Engineer: An alanine in a loop between helices anchors this site, offering its backbone to the binder for hydrogen bonding. The target is a peroxiredoxin from Sphaerotilaceae, possibly just one domain, and the binder is a nanobody.

Target: MKTGPRISLGRRRAAAWTCALPWVLGVRRVQAAPTVIGQSVPWPTIRLLDGRTVVAEQLRGRALVVTFFATDCGYCQRHNQRLDRLARTSGALPLTVLGAALDRDVVPVEAYLARQGYTFPVTMDAAPLRAVLTARRSYPLTCVIDRQGVLREVIPGEMAEDDVMGLAKWATT

Starting nanobody: DVQLVESGGGLVQPGGSLRLSCAASESTIKNYIWAWYRQGPGEQRELVAVIFPSGKELYADSVKGRFTISRDNAKNMVYLLMSNLRPEDTAVYYCNRNTNGPWGQGTQVTVSS

This is the structural model for those sequences.
Amino acid sequence: MKTGPRISLGRRRAAAWTCALPWVLGVRRVQAAPTVIGQSVPWPTIRLLDGRTVVAEQLRGRALVVTFFATDCGYCQRHNQRLDRLARTSGALPLTVLGAALDRDVVPVEAYLARQGYTFPVTMDAAPLRAVLTARRSYPLTCVIDRQGVLREVIPGEMAEDDVMGLAKWATT
Amino acid sequence: DVQLVESGGGLVQPGGSLRLSCAASESTIKNYIWAWYRQGPGEQRELVAVIFPSGKELYADSVKGRFTISRDNAKNMVYLLMSNLRPEDTAVYYCNRNTNGPWGQGTQVTVSS
């Protein structure tokens, strides 16, 4: 009973009456705008390529550095090398680096990660992450969520080594 | 995992000084962020001081200006120089580079008149 068969309005042809049409016609079921800097992030459940699932509870008390990247992006490759160094050297702090691959196909991403050897976890769930973190579509893009779950930085473009390492400050507060 | 041995704690009067040492089993301490944590009676472990590979230092507000973190890469040592100690600094002090790995036994600092 919990669902109520609102679907009574023609469900078998879900593709024909999909939620997409109501959104096109201005139905306001669209989720809220991305989080504004200084506000709490409504963290979505995401799945990592290693099979783990990450939920908001697991991130409590940790700073999170999210890098949006594509495997054919040279700037992303250099930037992610610096973020990997941050991930490898920051174990003393409650900080997590997370990669969000913008690629549509997982197979090239897995091959790319095997070649790069990054130590931070990666997800293909870039779309739900982008929906809550940023309206920006550029990459590389770095988002920083502090230990209280608040969005602190949205940084477009490749960051220099000192600036990447400096992101660890958010794990100290 | 790196094995860690903290030492240098003891009983000291308010206003006194101590230098804590952290011996690390690996010779690559300069490549990592290192931190000192402390845990007072009945309290959760809290961050005290941080040293970056570049040598940059960060401190908890409660210890700024009184504590100094440092390292000696040749000796594989991390240090915490504590000055102007207060009773609220009483805790077991731990060094660490990976909080998901094992912790050392720590070293007790007691500040009492």
């Amino acid at each position: 009973m919990k669902t109520g068969p609102r679907i009574s309005l023609g469900r078998r042809r879900a593709a024909a009456w999909t939620c997409a049409l109501p959104w096109v016609l201005g139905v306001r079921r669209v989720q809220a705008a991305p989080t504004v800097i200084g506000q709490s992030v409504p963290w979505p459940t995401i799945r990592l390529l290693d099979g783990r699932t990450v939920v908001a509870e697991q991130l409590r008390g940790r700073a999170l550095v999210v890098t949006f990247f594509a495997t054919d992006c040279g700037y992303c490759q250099r930037h992610n090398q610096r973020l990997d160094r941050l991930a490898r050297t920051s174990g003393a702090l409650p900080l997590t680096v997370l990669g969000a691959a913008l690629d549509r196909d997982v197979v090239p991403v897995e091959a790319y990660l095997a070649r790069q050897g990054y130590t931070f976890p990666v997800t293909m769930d870039a779309a739900p992450l982008r929906a809550v973190l940023t309206a920006r579509r550029s990459y590389p893009l770095t988002c920083v969520i502090d230990r209280q779950g608040v969005l602190r930085e949205v940084i477009p473009g490749e960051m220099a080594e000192d600036d990447v390492m400096g992101l660890a400050k958010w794990a100290t507060t | 995992d790196v094995q860690l041995v903290e030492s240098g704690g003891g009983l000291v009067q308010p206003g006194g000084s101590l230098r804590l040492s952290c011996a690390a089993s690996e010779s690559t301490i300069k490549n990592y962020i290192w931190a000192w944590y402390r845990q007072g009676p009945g309290e959760q472990r809290e961050l005290v001081a941080v040293i970056f590979p570049s040598g940059k230092e960060l401190y908890a507000d409660s210890v700024k200006g009184r504590f100094t973190i440092s390292r000696d890469n040749a000796k594989n040592m991390v240090y915490l120089l504590m000055s102007n100690l207060r009773p609220e600094d009483t805790a077991v002090y731990y060094c660490n580079r990976n909080t998901n790995g094992p912790w050392g036994q720590g070293t007790q600092v007691t500040v009492s008149s």

How do they meet?

Analyst: All structures and binding outcomes here are computational estimates, with nothing measured. Numbering is sequential along each chain. That alanine is the target's Ala92, and its stretch from Thr89 to Leu93 forms backbone hydrogen bonds with the binder's Ile33, Tyr37, Arg97 and Thr99. The binder's CDR2 rests on a helical face bearing the target's Met165, Ala168, Lys169 and Thr172.

Engineer: The binder's Asn31, in CDR1, only grazes the target's Thr89. Is Asn31→Asp harmful or helpful?

Analyst: Helpful, the predictions say, and it enters the running best. Asp31 still only grazes Thr89, so contacts don't explain the gain. Its negative charge may suit a site with basic residues nearby.

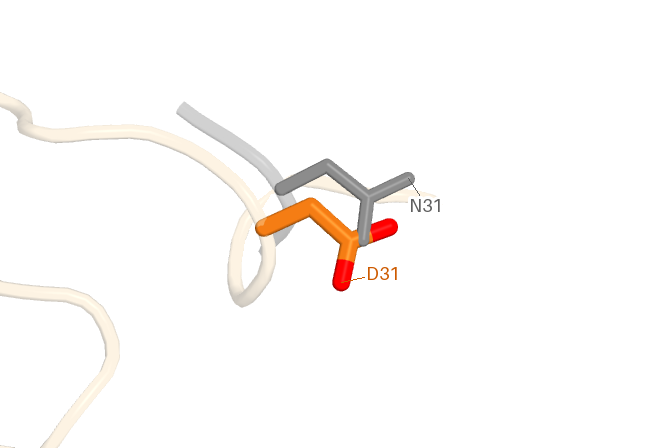
Asn31→Asp, with no target residue near enough to draw; close-ups show old side chains in gray, new ones in orange and target residues in blue. Only one of the repeated predictions is pictured each time, with dashes for its possible hydrogen bonds; the text counts only contacts that most of the models share.

Engineer: Next door, Tyr32 packs against the target's Thr89. Should Tyr32→Arg go into affinity maturation?

Analyst: No; it is predicted to undermine binding badly. No reliable pose emerges. A flexible, charged chain probably replaces the ring poorly, especially near the target's Arg88.

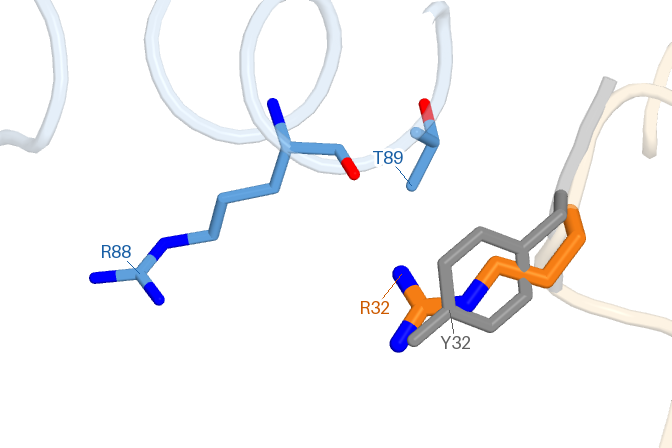
Tyr32→Arg laid onto the earlier pose, with the target's Arg88 and Thr89.

Engineer: In CDR2, Phe52 lies against the target's Ala168. How does Phe52→Tyr fare against the running best?

Analyst: Far worse in the prediction, with no trustworthy placement. The added hydroxyl may lack both room and a polar partner.

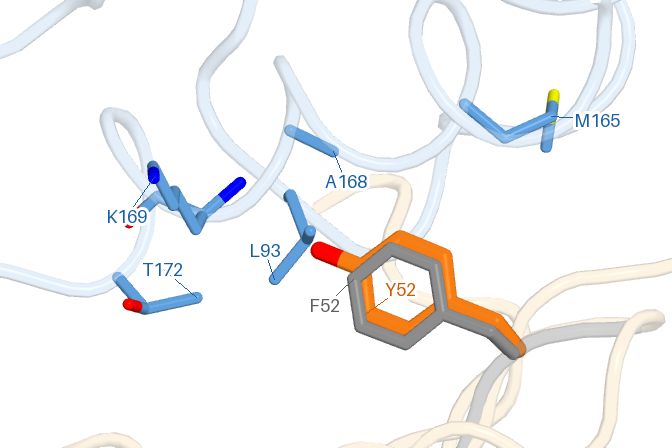
Phe52→Tyr laid onto the earlier pose, with the target's Leu93, Met165, Ala168, Lys169 and Thr172.

Engineer: And Phe52→Leu, at that same contact with Ala168: harmful or helpful?

Analyst: Very helpful, as modelled, so it is carried forward. Leu52 packs against the target's Met165, and the binder's Leu58 takes over Ala168, though Tyr32 loosens from Thr89. Both substitutions together suggest a tight, nonpolar spot that favors something smaller than a ring.

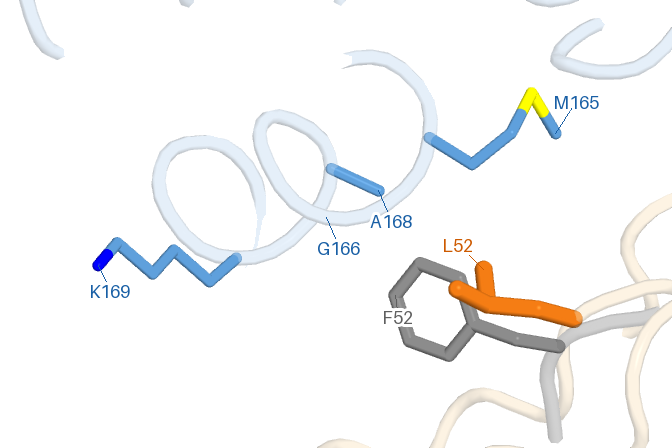
Phe52→Leu, with the target's Met165, Gly166, Ala168 and Lys169.

Engineer: Thr99 in CDR3 hydrogen-bonds to the backbone of the target's Gly91 and touches Ala92. Does Thr99→Leu belong in the maturation round?

Analyst: No; computed binding suffers heavily. The pose becomes uncertain. Leucine lacks threonine's hydrogen-bonding hydroxyl, and its bulk may push the paired backbones apart.

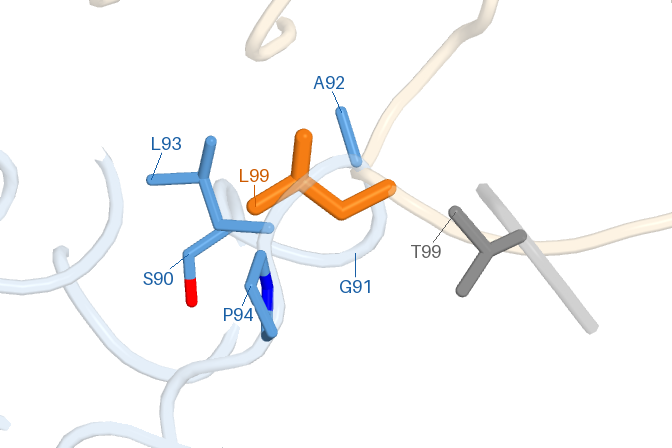
Thr99→Leu laid onto the earlier pose, with the target loop from Ser90 to Pro94.

Engineer: Tyr32 now brushes the target's Arg88 and Thr89, Pro53 rests on Met165, and Arg97 pairs backbones with Ala92. How does Tyr32→Phe + Pro53→Val + Arg97→Gln compare?

Analyst: It is predicted to fare much worse. Phe32 and Val53 both pack against Thr89, and Gln97 keeps the backbone bond. The binder's Val50 and Leu58 gain Thr172, but Leu52 leaves Met165. Losing Met165 may matter, though no single mutation can be blamed.

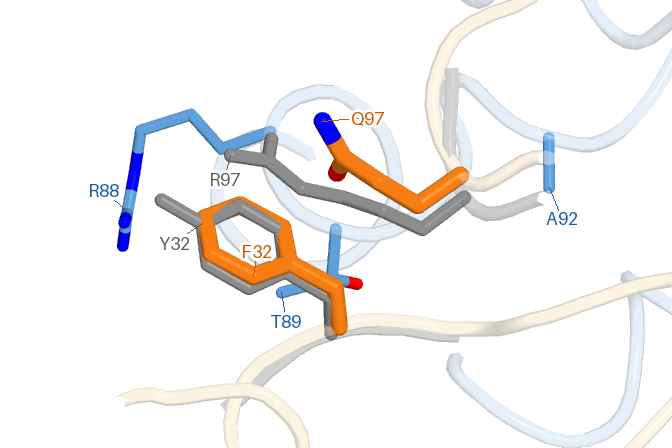
Arg97→Gln and Tyr32→Phe, with the target's Arg88, Thr89 and Ala92.

Engineer: Ser54 in CDR2 has no consistent target contact. Does Ser54→Asn harm or help?

Analyst: It harms predicted binding greatly. Yet Asn54 hydrogen-bonds to the target's Asp162, and Leu58 gains Thr172. These contacts leave the loss unexplained; an extra hydrogen bond is no guarantee of improvement.

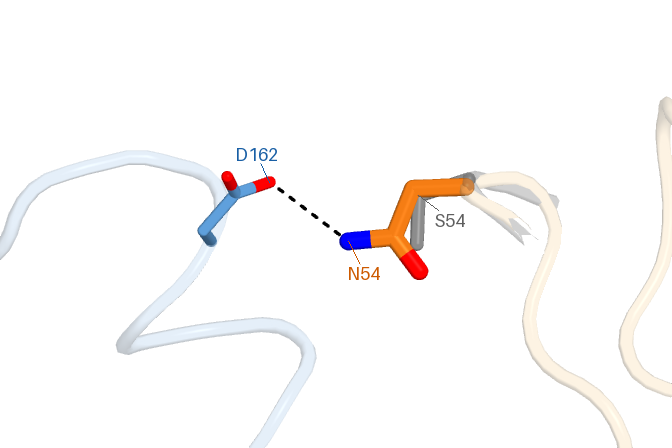
Ser54→Asn, with the target's Asp162.

Engineer: Back to Tyr32 and its light touch on Arg88 and Thr89. Should Tyr32→Asn go forward?

Analyst: No; binding is expected to weaken sharply. As with arginine, no dependable pose appears. The ring may support CDR1's shape more than its contacts suggest. Phenylalanine retained a pose, but came with other mutations.

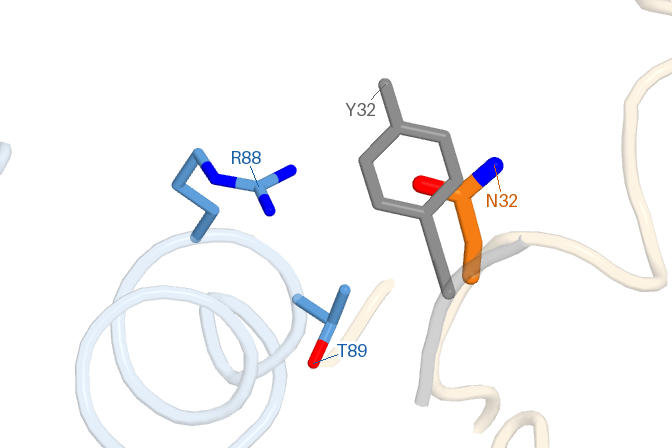
Tyr32→Asn laid onto the earlier pose, with the target's Arg88 and Thr89.

Engineer: Asn98 in CDR3 skims the target's Gly91 and Ala92. How does Asn98→Ala fare?

Analyst: Far worse than the running best, by prediction. Ala98 forms backbone bonds with Ser90, Gly91 and Ala92 and packs against Leu93, while the binder's Leu47, Thr99 and Asn100 also gain contacts. However, Ile33 loses its backbone bond to Thr89 and its packing on Ser90 and Leu93. CDR3 seems to take over the loop at the expense of a more valuable CDR1 anchor.

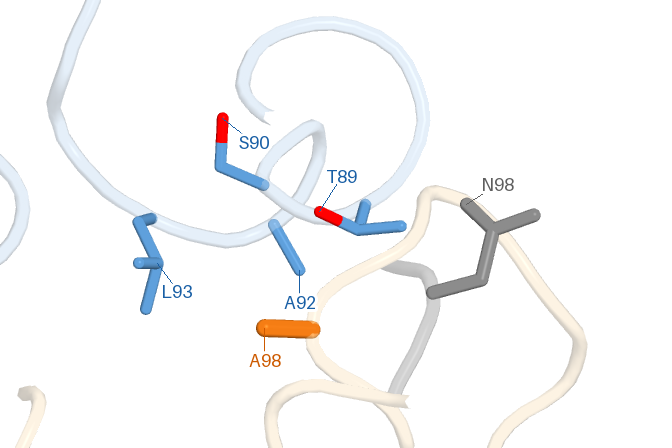
Asn98→Ala with the old binder laid onto the new pose, showing the target's Thr89, Ser90, Ala92 and Leu93.

Engineer: Asn96, also in CDR3, just reaches the target's Ala92. Is Asn96→Asp harmful or helpful?

Analyst: Very harmful, according to the modelling. The binder has no convincing placement. A charge beside this uncharged loop may be costly to shield from water.

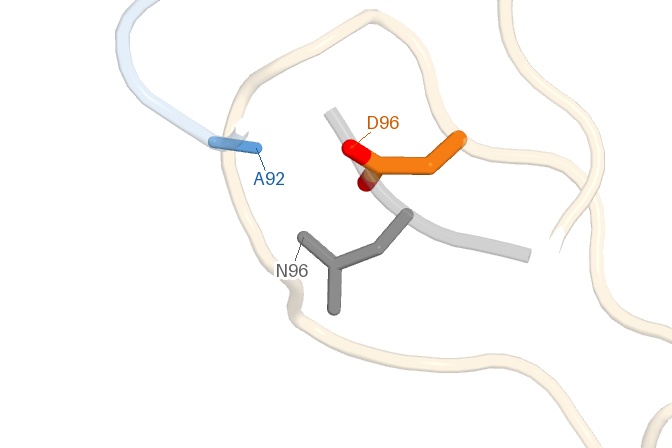
Asn96→Asp, with the target's Ala92.

Engineer: Pro53 sits against the target's Met165. Is Pro53→Arg one for maturation?

Analyst: No; predicted binding drops steeply, and no clear pose remains. Arginine gives up proline's rigidity and may bring positive charge toward the target's Arg85 and Arg88. The valine variant also did badly, consistent with a need for rigidity, though other mutations cloud that comparison.

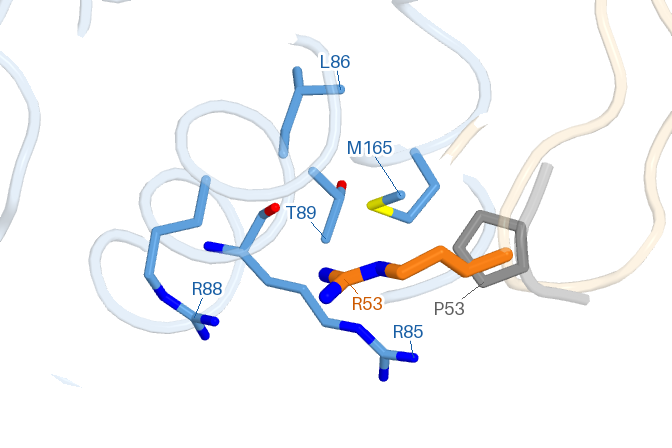
Pro53→Arg laid onto the earlier pose, with the target's Arg85, Leu86, Arg88, Thr89 and Met165.

Engineer: Leu58 in CDR2 packs against the target's Ala168 and Lys169, while Ile29 in CDR1 and Asn100 in CDR3 have no stable contacts. How does Ile29→Phe + Leu58→Phe + Asn100→Asp fare?

Analyst: Better, in the prediction, and all three join the running best. Phe58 keeps both contacts and adds Gly166; Phe29 and Asp100 stay off the target. Tyr32 regains Thr89, Leu47 trades Leu93 for Pro94 and Ala171, and Pro53 leaves Met165. A broad ring plausibly suits a helix face with small residues, but this step cannot separate the three contributions.

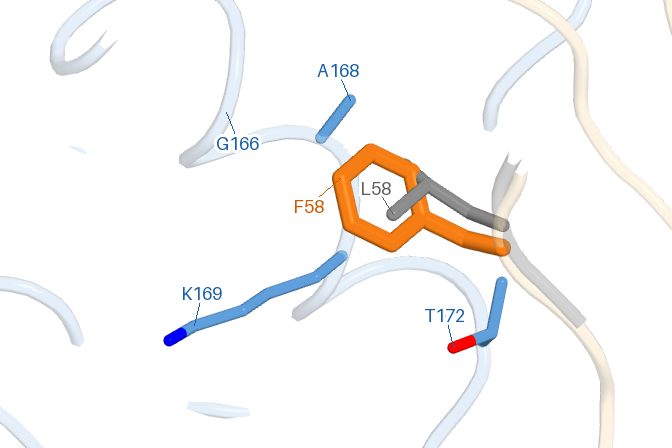
Leu58→Phe, with the target's Gly166, Ala168, Lys169 and Thr172.

Engineer: Tyr59 in CDR2 makes glancing contact with the target's Thr172. Is Tyr59→Trp harmful or helpful?

Analyst: Neither, as computed, so Tyr59 stays. Trp59 hydrogen-bonds to Thr172 through its backbone, which suggests the larger ring itself adds little.

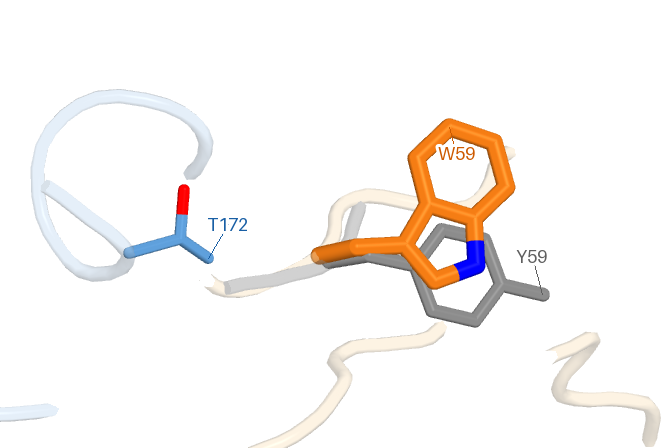
Tyr59→Trp, with the target's Thr172.

Engineer: Asp31 still only grazes Thr89. Should Asp31→Glu go into maturation?

Analyst: Optional; predicted binding is about unchanged, and Asp31 remains. Glu31 makes the same faint contact, fitting the idea that charge matters here more than length.

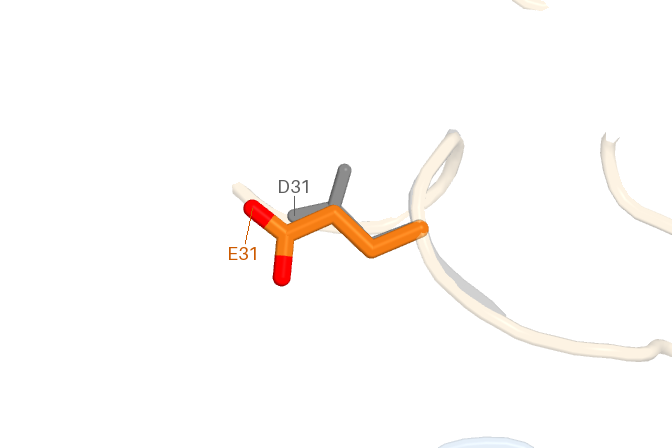
Asp31→Glu, with no target residue near enough to draw.

Engineer: Phe58 covers the target's Gly166, Ala168 and Lys169. How does Phe58→Ser compare with the running best?

Analyst: It is modelled as far worse, without a credible pose. Small, polar serine probably leaves bare the surface that leucine or phenylalanine covers.

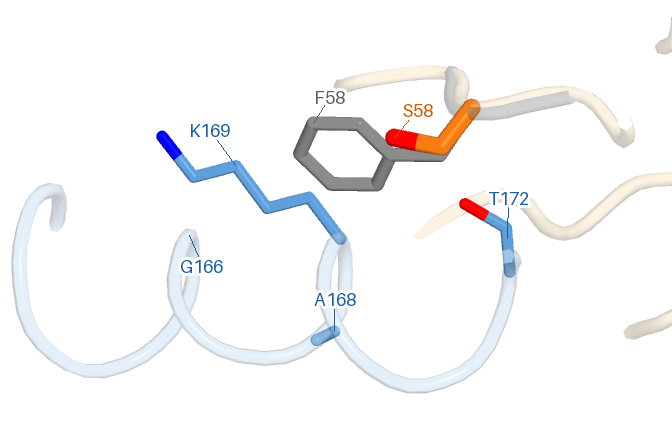
Phe58→Ser laid onto the earlier pose, with the target's Gly166, Ala168, Lys169 and Thr172.

Engineer: Which design is best overall?

Analyst: The one carrying Ile29→Phe + Asn31→Asp + Phe52→Leu + Leu58→Phe + Asn100→Asp. It is predicted to bind far better than the start, with a confidently modelled interface.

Final nanobody: DVQLVESGGGLVQPGGSLRLSCAASESTFKDYIWAWYRQGPGEQRELVAVILPSGKEFYADSVKGRFTISRDNAKNMVYLLMSNLRPEDTAVYYCNRNTDGPWGQGTQVTVSS

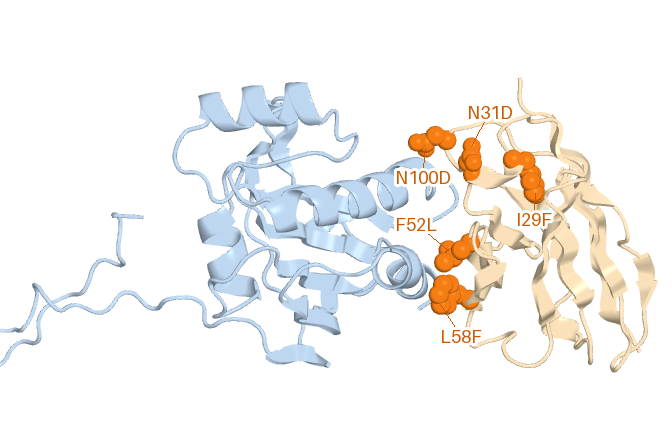
The final complex, with the target in pale blue, the binder in pale orange and side chains that differ from the start as orange spheres.

Engineer: What does this target want from a binder?

Analyst: The predictions favor preserving hydrogen bonds to the target's loop backbone: the binder's Ile33 to Thr89, Tyr37 and Arg97 to Ala92, and Thr99 to Gly91. Beside these, they favor nonpolar packing: Leu52 on Met165, a large hydrophobic residue at 58 over Ala168 and Lys169, and Leu47 and Val50 around Pro94, Leu93 and Thr172. They also favor an acidic side chain at binder position 31, Tyr32's ring, and keeping Pro53, Ser54 and Asn98.

They disfavor arginine at binder positions 32 or 53, small polar residues at 32 or 58, tyrosine at 52, aspartate at 96 and leucine at 99. New contacts appear to be a poor trade when they displace Ile33 from the loop.